# A minibinder against a Hyphomonadaceae DjlA domain protein

The starting design is a helical minibinder of 90 residues, set against a co-chaperone DjlA N-terminal domain-containing protein from Hyphomonadaceae. All complexes here are computer models, so the outcomes drawn from them are predictions, not measurements.

Target sequence: MSDVQIIFTPTTTEKATTPLDLDEIARDFQSNTDWNIPEAYMCLILSAAFADGELAAEEKQEIAALVMRSRTMKRLDQSELAKVNATVNERLHSRPNGLAEACSSIPVDMRLSVFAHCVDIVLADGELRQSEADFLNRITSMLRLDADKAKQVLTVVMLKNRY

Starting design: SSRYMKNGEPDAEQFRPEFPKLSDEGFREFAAFARRLVRDYRRAAREGTEAAQERLAEVVRRELRDLAMKHPNFKPMTALAVIRELLADE

In silico complex, binder last:
């Protein structure tokens, strides 16, 4: 009963019904929230920084700003970043479900990337506290991530020495 | 034909009002993408394969993501509505 399954996929020659399926793309970007993408991104980054519990609020804001302006992400100018930061801080104070709203507002193809940034933040001192593990489990669920891929990200970040 | 097209090309002046809060730089970047997209759409249509469709879809997703991250007032759903109208006669 043990078979080697060879999956041959000739889809490269299969005829398409449309050159571009805009409805499929819209589903990746559709949200019923008032979060724009930088706001949703900042919300997750800042929440990861707050999951530590040991940093002062000002230090957590600086970490979030640094991540949003890093070489691996597109830079916002300072005035736009300040507006995003103000909006996110107001919403985190006033909205009990703000994190869940932000997670649902992140395009599907960006979710594992933002998760990787969150993992990097919570592992900054090389240890994963219970509150940080709880945070990662929550956003894995709210982002609807593949659990195996999320574990792979954690494994890679743990292997990356923190120098 | 599409109200956003002129002489077979996107007419940026016609869809600029759909992005009232978007900076001029952000709009120029989207308009440049729109011109490339119409050409790439026509090429994918000539090829007619699911592989061509998937490649174009990935280009569109990447560009919408990049614009949204760079320009906070860029709204991908508004951009998709404009794109749908640009491609309505194709």
């Amino acid at each position: 009963m043990s078979d080697v399954q060879i999956i041959f996929t000739p889809t490269t020659t299969e005829k398409a019904t449309t050159p571009l399926d805009l409805d499929e793309i819209a589903r990746d970007f559709q949200s019923n929230t008032d979060w724009n993408i930088p706001e949703a991104y900042m919300c997750l980054i800042l929440s990861a920084a707050f999951a530590d519990g040991e940093l002062a609020a000002e230090e957590k804001q600086e970490i979030a700003a640094l991540v949003m302006r890093s070489r691996t992400m597109k830079r916002l100018d300072q005035s736009e970043l300040a507006k995003v930061n103000a909006t996110v801080n107001e919403r985190l104070h006033s909205r009990p479900n703000g994190l869940a709203e932000a997670c649902s507002s992140i395009p599907v193809d960006m979710r594992l990337s933002v998760f990787a940034h969150c993992v990097d933040i919570v592992l900054a001192d090389g240890e994963l506290r219970q509150s940080e593990a709880d945070f990662l489990n929550r956003i894995t669920s709210m982002l609807r991530l593949d659990a195996d891929k999320a574990k792979q990200v954690l494994t890679v970040v743990m292997l990356k020495n923190r120098y | 034909s599409s109200r956003y097209m002129k002489n077979g090309e996107p007419d940026a002046e016609q869809f600029r009002p759909e992005f009232p809060k978007l900076s001029d730089e952000g709009f120029r970047e989207f308009a440049a993408f729109a011109r490339r997209l119409v050409r790439d759409y026509r090429r994918a249509a000539r090829e007619g394969t699911e592989a061509a469709q998937e490649r174009l879809a990935e280009v569109v997703r990447r560009e919408l993501r990049d614009l949204a991250m760079k320009h906070p007032n860029f709204k991908p759903m508004t951009a998709l509505a404009v794109i749908r109208e640009l491609l309505a006669d194709e």

Binder helix 2 and the start of helix 3 meet an extended target loop, T13 to D21. Helices 3 and 4 cover the following target helix, with its hydrophobic L22, I25, A26 and F29 and acidic D23, E24 and D28. The far end of helix 3 reaches target I37, D109 and M110. Each candidate is built on the best design so far, the baseline, and compared with it.

## The target loop and the helix after it

The first candidate, Y41V, shrinks a helix 2 tyrosine that rests on target P19 and L20. It scores below the starting design. The model cannot place it reliably, perhaps because valine is too short to cover those residues.

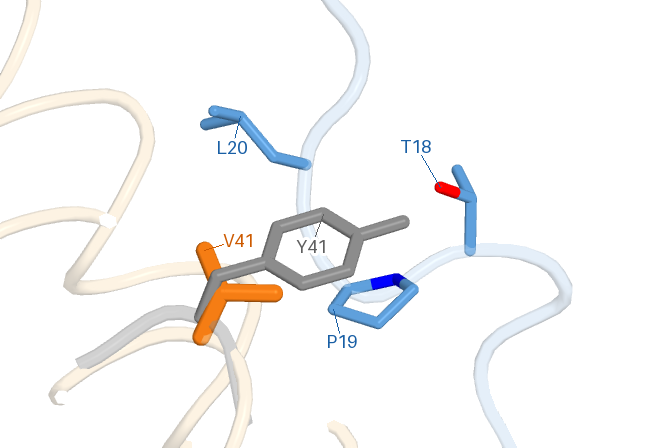
Y41V, overlaid on the starting pose near target P19 and L20, with the old side chain gray, the new one orange and target residues blue. The close-ups each come from a single predicted structure, whose polar contacts are dashed; the text goes by what most predictions agree on, which may be fewer bonds.

E50L/K75N changes a helix 3 glutamate lying against target E14 and A16, and a loop lysine with no lasting target contact. The pair scores about level with the baseline and is not kept. Leucine retains the backbone hydrogen bond to target E14, removes the like-charge pairing and adds contact with target K15. Binder Q53 gains a hydrogen bond to the target T18 backbone while binder P72 leaves target V84, so gains and losses may cancel.

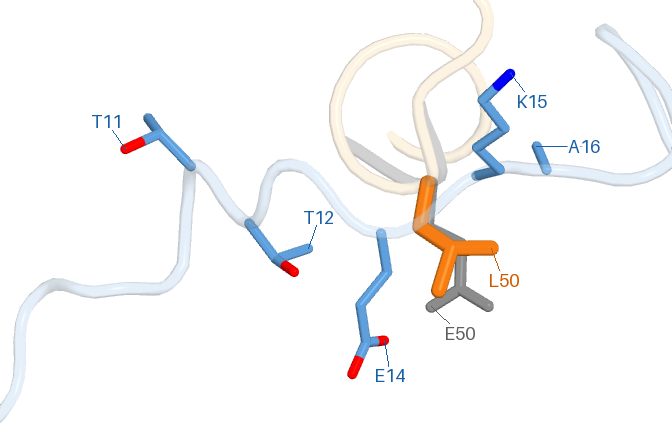
E50L beside target E14, K15 and A16.

R61A removes a helix 3 arginine that forms salt bridges with target E24 and D28 and leans on target I25. The candidate scores far below the baseline. No dependable pose emerges, suggesting that these charge pairs help anchor the helix.

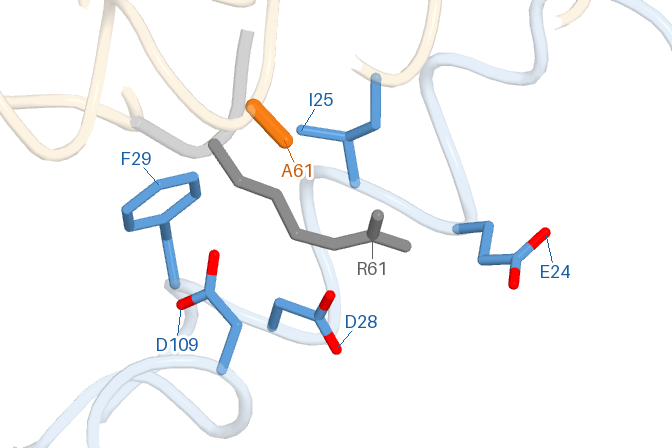
R61A facing target E24, I25 and D28.

A57Y/M77V enlarges a helix 3 alanine that grazes target L20 and I25, and shortens a helix 4 methionine lying across target A26, F29 and Q30. Together they score far below the baseline. The placement is uncertain, and either crowding by tyrosine or lost methionine packing could be responsible.

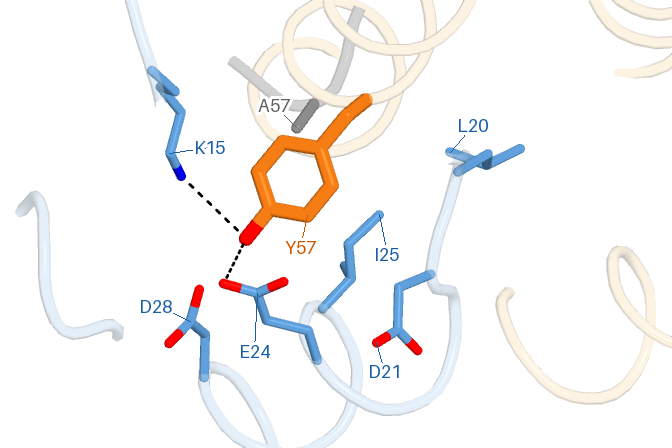
A57Y near target L20, E24 and I25.

## The faces of helices 3 and 2

A68G takes away a methyl group that touches target I37, late in helix 3. It scores above the baseline and is carried forward. Glycine only skims target I37 and P38, and binder A51 loses its packing against target T12. These contacts do not explain the gain, particularly as glycine usually destabilizes helices.

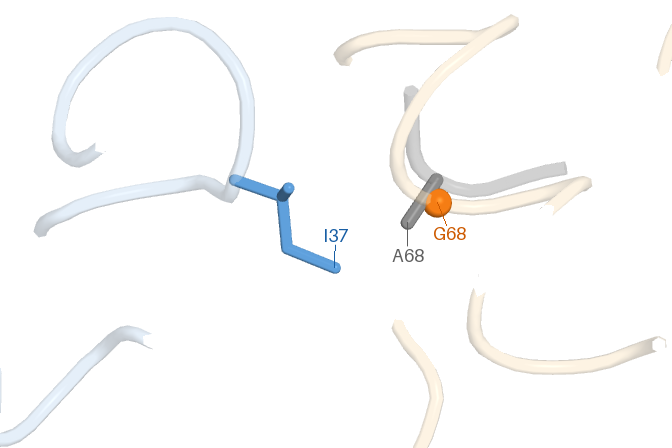
A68G next to target I37.

On the A68G baseline, A57R puts a long, charged side chain where alanine just reaches target L20 and I25. This one scores far below. Arginine packs against both and hydrogen-bonds to the target P19 backbone, but binder A45 and E50 lose their packing on target P19 and E14, respectively. A large residue here probably displaces the target loop, at a cost its own contacts do not repay.

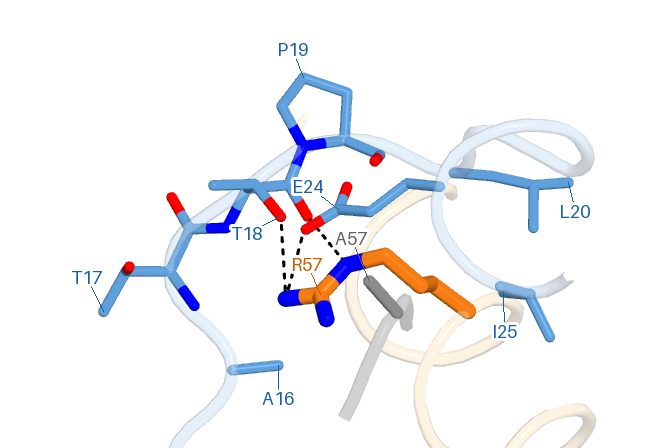
A57R among target P19, L20 and I25.

A57F/R65K replaces the same alanine along with a helix 3 arginine that pairs with target D109 and touches target F29 and M110. Scoring far below the baseline, it has no convincing pose. Lysine keeps the charge, so bulk at binder position 57 is the likelier cause, though the edits are not separated.

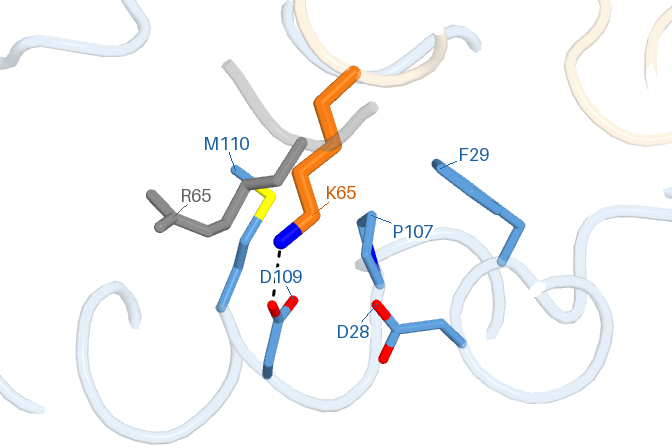
R65K near target F29, D109 and M110.

R65E reverses the charge of that partner of target D109. It scores below the baseline. Glutamate still touches target F29 but loses target M110 and sits near the target D109 carboxylate, where repulsion is a plausible penalty.

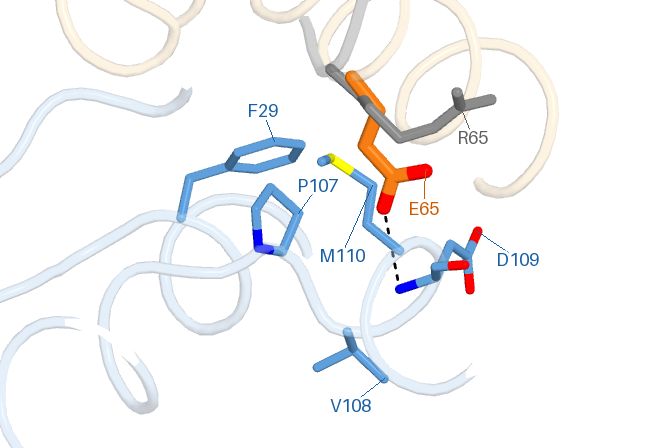
R65E with target F29, D109 and M110.

L37Y/Y41N edits two helix 2 residues: a leucine in slight contact with target L20, and the tyrosine over target P19 and L20. The combination scores far below the baseline. Its binding mode is unresolved. As with Y41V, losing the ring may expose the target loop, though the new tyrosine could also contribute.

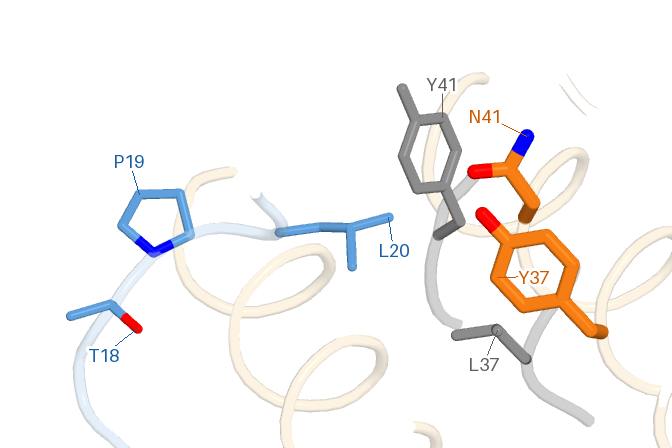
L37Y/Y41N by target T18, P19 and L20.

R61E puts an acid in place of the arginine bridging target E24 and D28. It too scores far below the baseline, with no trustworthy placement. Alongside R61A, this suggests that the acidic patch needs a positive partner.

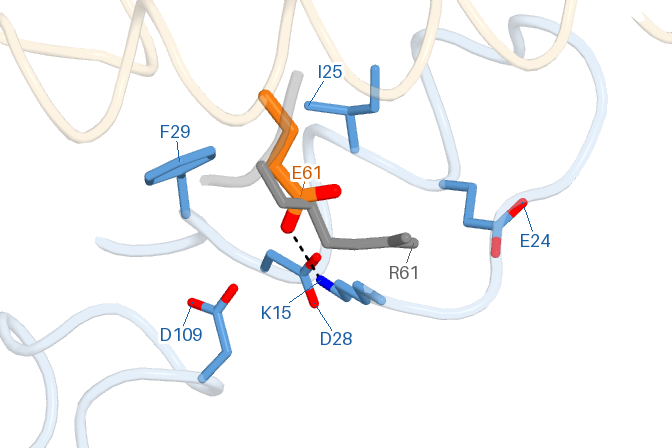
R61E opposite target E24 and D28.

## Helix 4 and the target helix

R84N shortens a helix 4 arginine that touches target L22 and forms a salt bridge with target D23. The edit scores above the baseline and joins A68G. Asparagine keeps the contact with target L22 without the bridge, and binder M69 now reaches target M73. A salt bridge at the rim may be worth little, given the cost of ordering a long side chain.

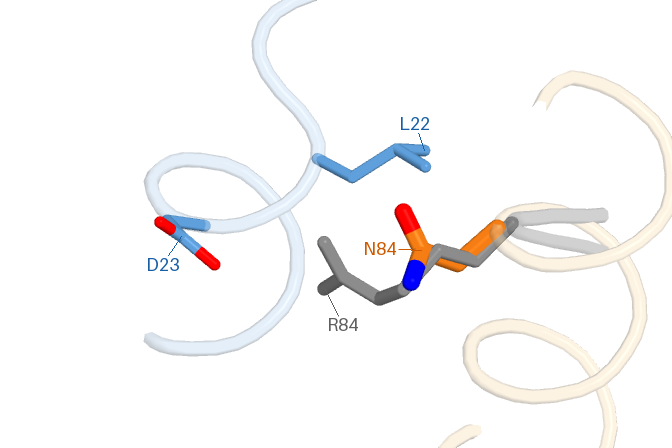
R84N beside target L22 and D23.

A51S/M77T alters a helix 3 alanine at the fringe of target T11 and T12, plus the methionine covering target A26, F29 and Q30. This candidate scores far below the baseline. Serine sits much as alanine does, but threonine trades the methionine's contacts for target S31. Binder A57 gains packing on target I25, while binder M69 loses target Y41 and M73 and binder P72 loses target P38. Lost methionine coverage is the likely cause and fits A57Y/M77V, although neither candidate isolates it.

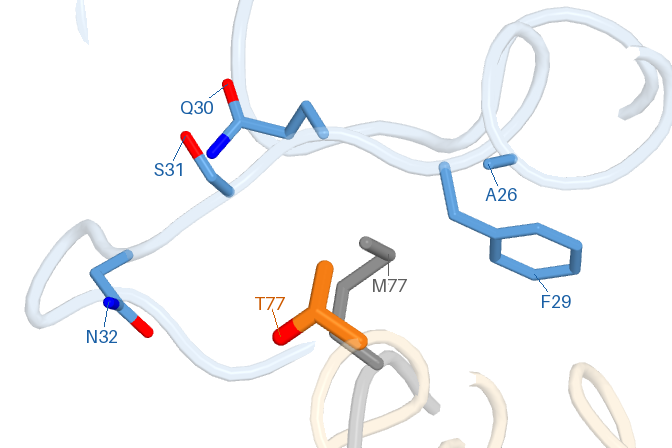
M77T near target A26, F29, Q30 and S31.

## The target loop and the flanks of the interface

A45W places a large ring where a helix 2 alanine meets target P19. The design scores far below the baseline. No clear pose is found, possibly because tryptophan has no room against the loop.

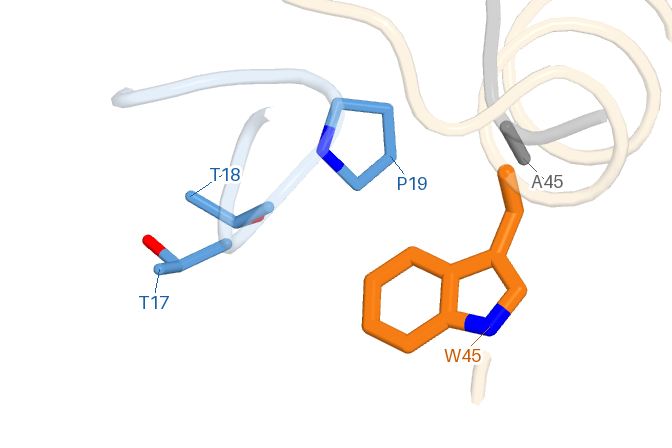
A45W by target T17, T18 and P19.

E50L/K70A again replaces the glutamate beside target E14 and A16, and trims a helix 3 lysine lying against target R75. The pair scores above the baseline, and both edits stay. Leucine keeps the packing and the backbone hydrogen bond. Alanine still touches target R75, which now forms salt bridges with binder E25 and E29, while binder M69 loses target I37 and Y41. Each edit removes a like-charge neighbour. The level result for E50L/K75N hints that K70A matters, but it is not tested alone.

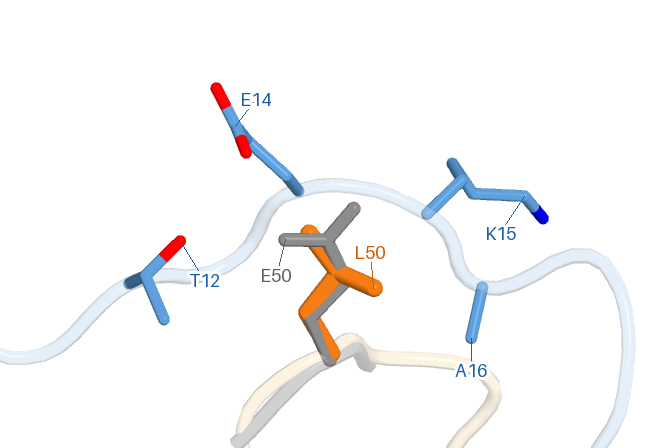
E50L against target E14 and A16.

Q53R/R65P changes two helix 3 residues. The glutamine touches target A16 and P19 and hydrogen-bonds to the target T18 backbone, and the arginine pairs with target D109 and touches target M110. The candidate scores above the baseline and replaces it. Binder R53 keeps the glutamine's packing and forms a salt bridge with target D21, while binder P65 nestles against target F29, P107 and M110. Binder L56 adds target P19, and binder M69 regains target I37 but leaves target T72 and M73. The new charge pair and nonpolar packing may together outweigh the lost bridge and proline's usual cost in a helix.

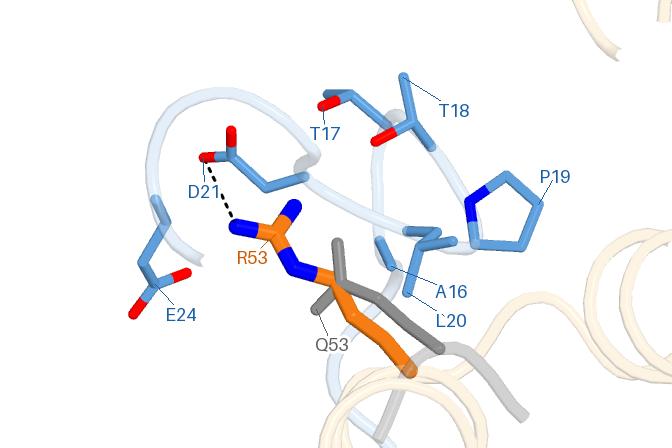
Q53R near target A16, P19 and D21.

A45L/I83T enlarges the helix 2 alanine, now only brushing target P19, and puts a polar residue in place of the helix 4 isoleucine on target L22. It scores far below the baseline. Both new side chains contact those same partners, while binder R61 loses packing against target D28 and D109. Leucine may shift the binder, or threonine may cover target L22 less well. The contacts do not settle which.

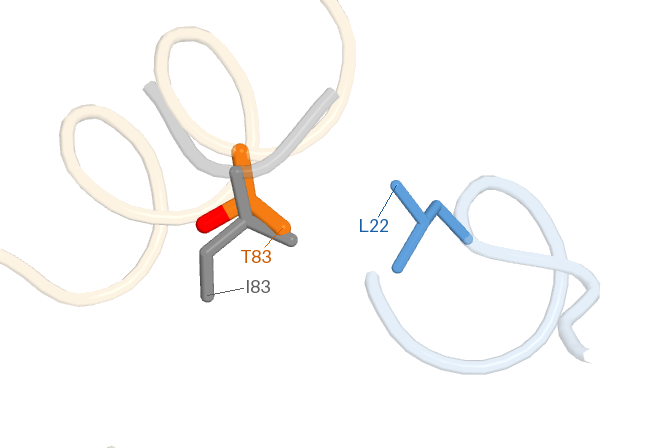
I83T next to target L22.

## The whole interface

The best design is A68G/R84N/E50L/K70A/Q53R/R65P. It scores far above the starting design, and its interface is predicted with confidence.

Final design: SSRYMKNGEPDAEQFRPEFPKLSDEGFREFAAFARRLVRDYRRAAREGTLAARERLAEVVRRELPDLGMAHPNFKPMTALAVINELLADE

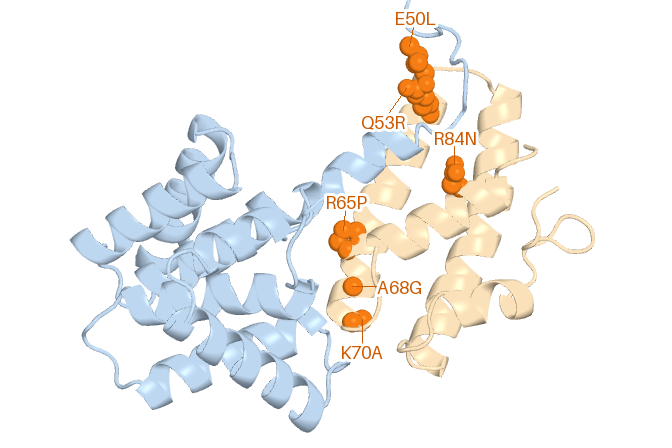
The final complex, with the target pale blue, the binder pale orange and side chains that differ from the start as orange spheres.

The predictions favor a nonpolar binder face with a few well-placed charges. The clearest preferences are arginine at binder position 61, facing target E24 and D28, and tyrosine at 41, over target P19 and L20. A long hydrophobic residue at binder position 77 also appears important, though that rests on paired edits. Binder L56, V60, L64, M69, P76 and L80 supply further modelled packing but are untested, and binder G48 and L50 hold the target loop through backbone hydrogen bonds.

Around this core, the predictions favor glycine at binder position 68 and asparagine at 84. As pairs, they favor uncharged residues at 50 and 70, and arginine at 53 with proline at 65. They disfavor acids at binder positions 61 and 65, large side chains at 45 and 57, and probably short branched ones at 77. Salt bridges are not equally valuable in these models: the best design does without those from binder positions 65 and 84, whereas both replacements of binder R61 score far below the baseline.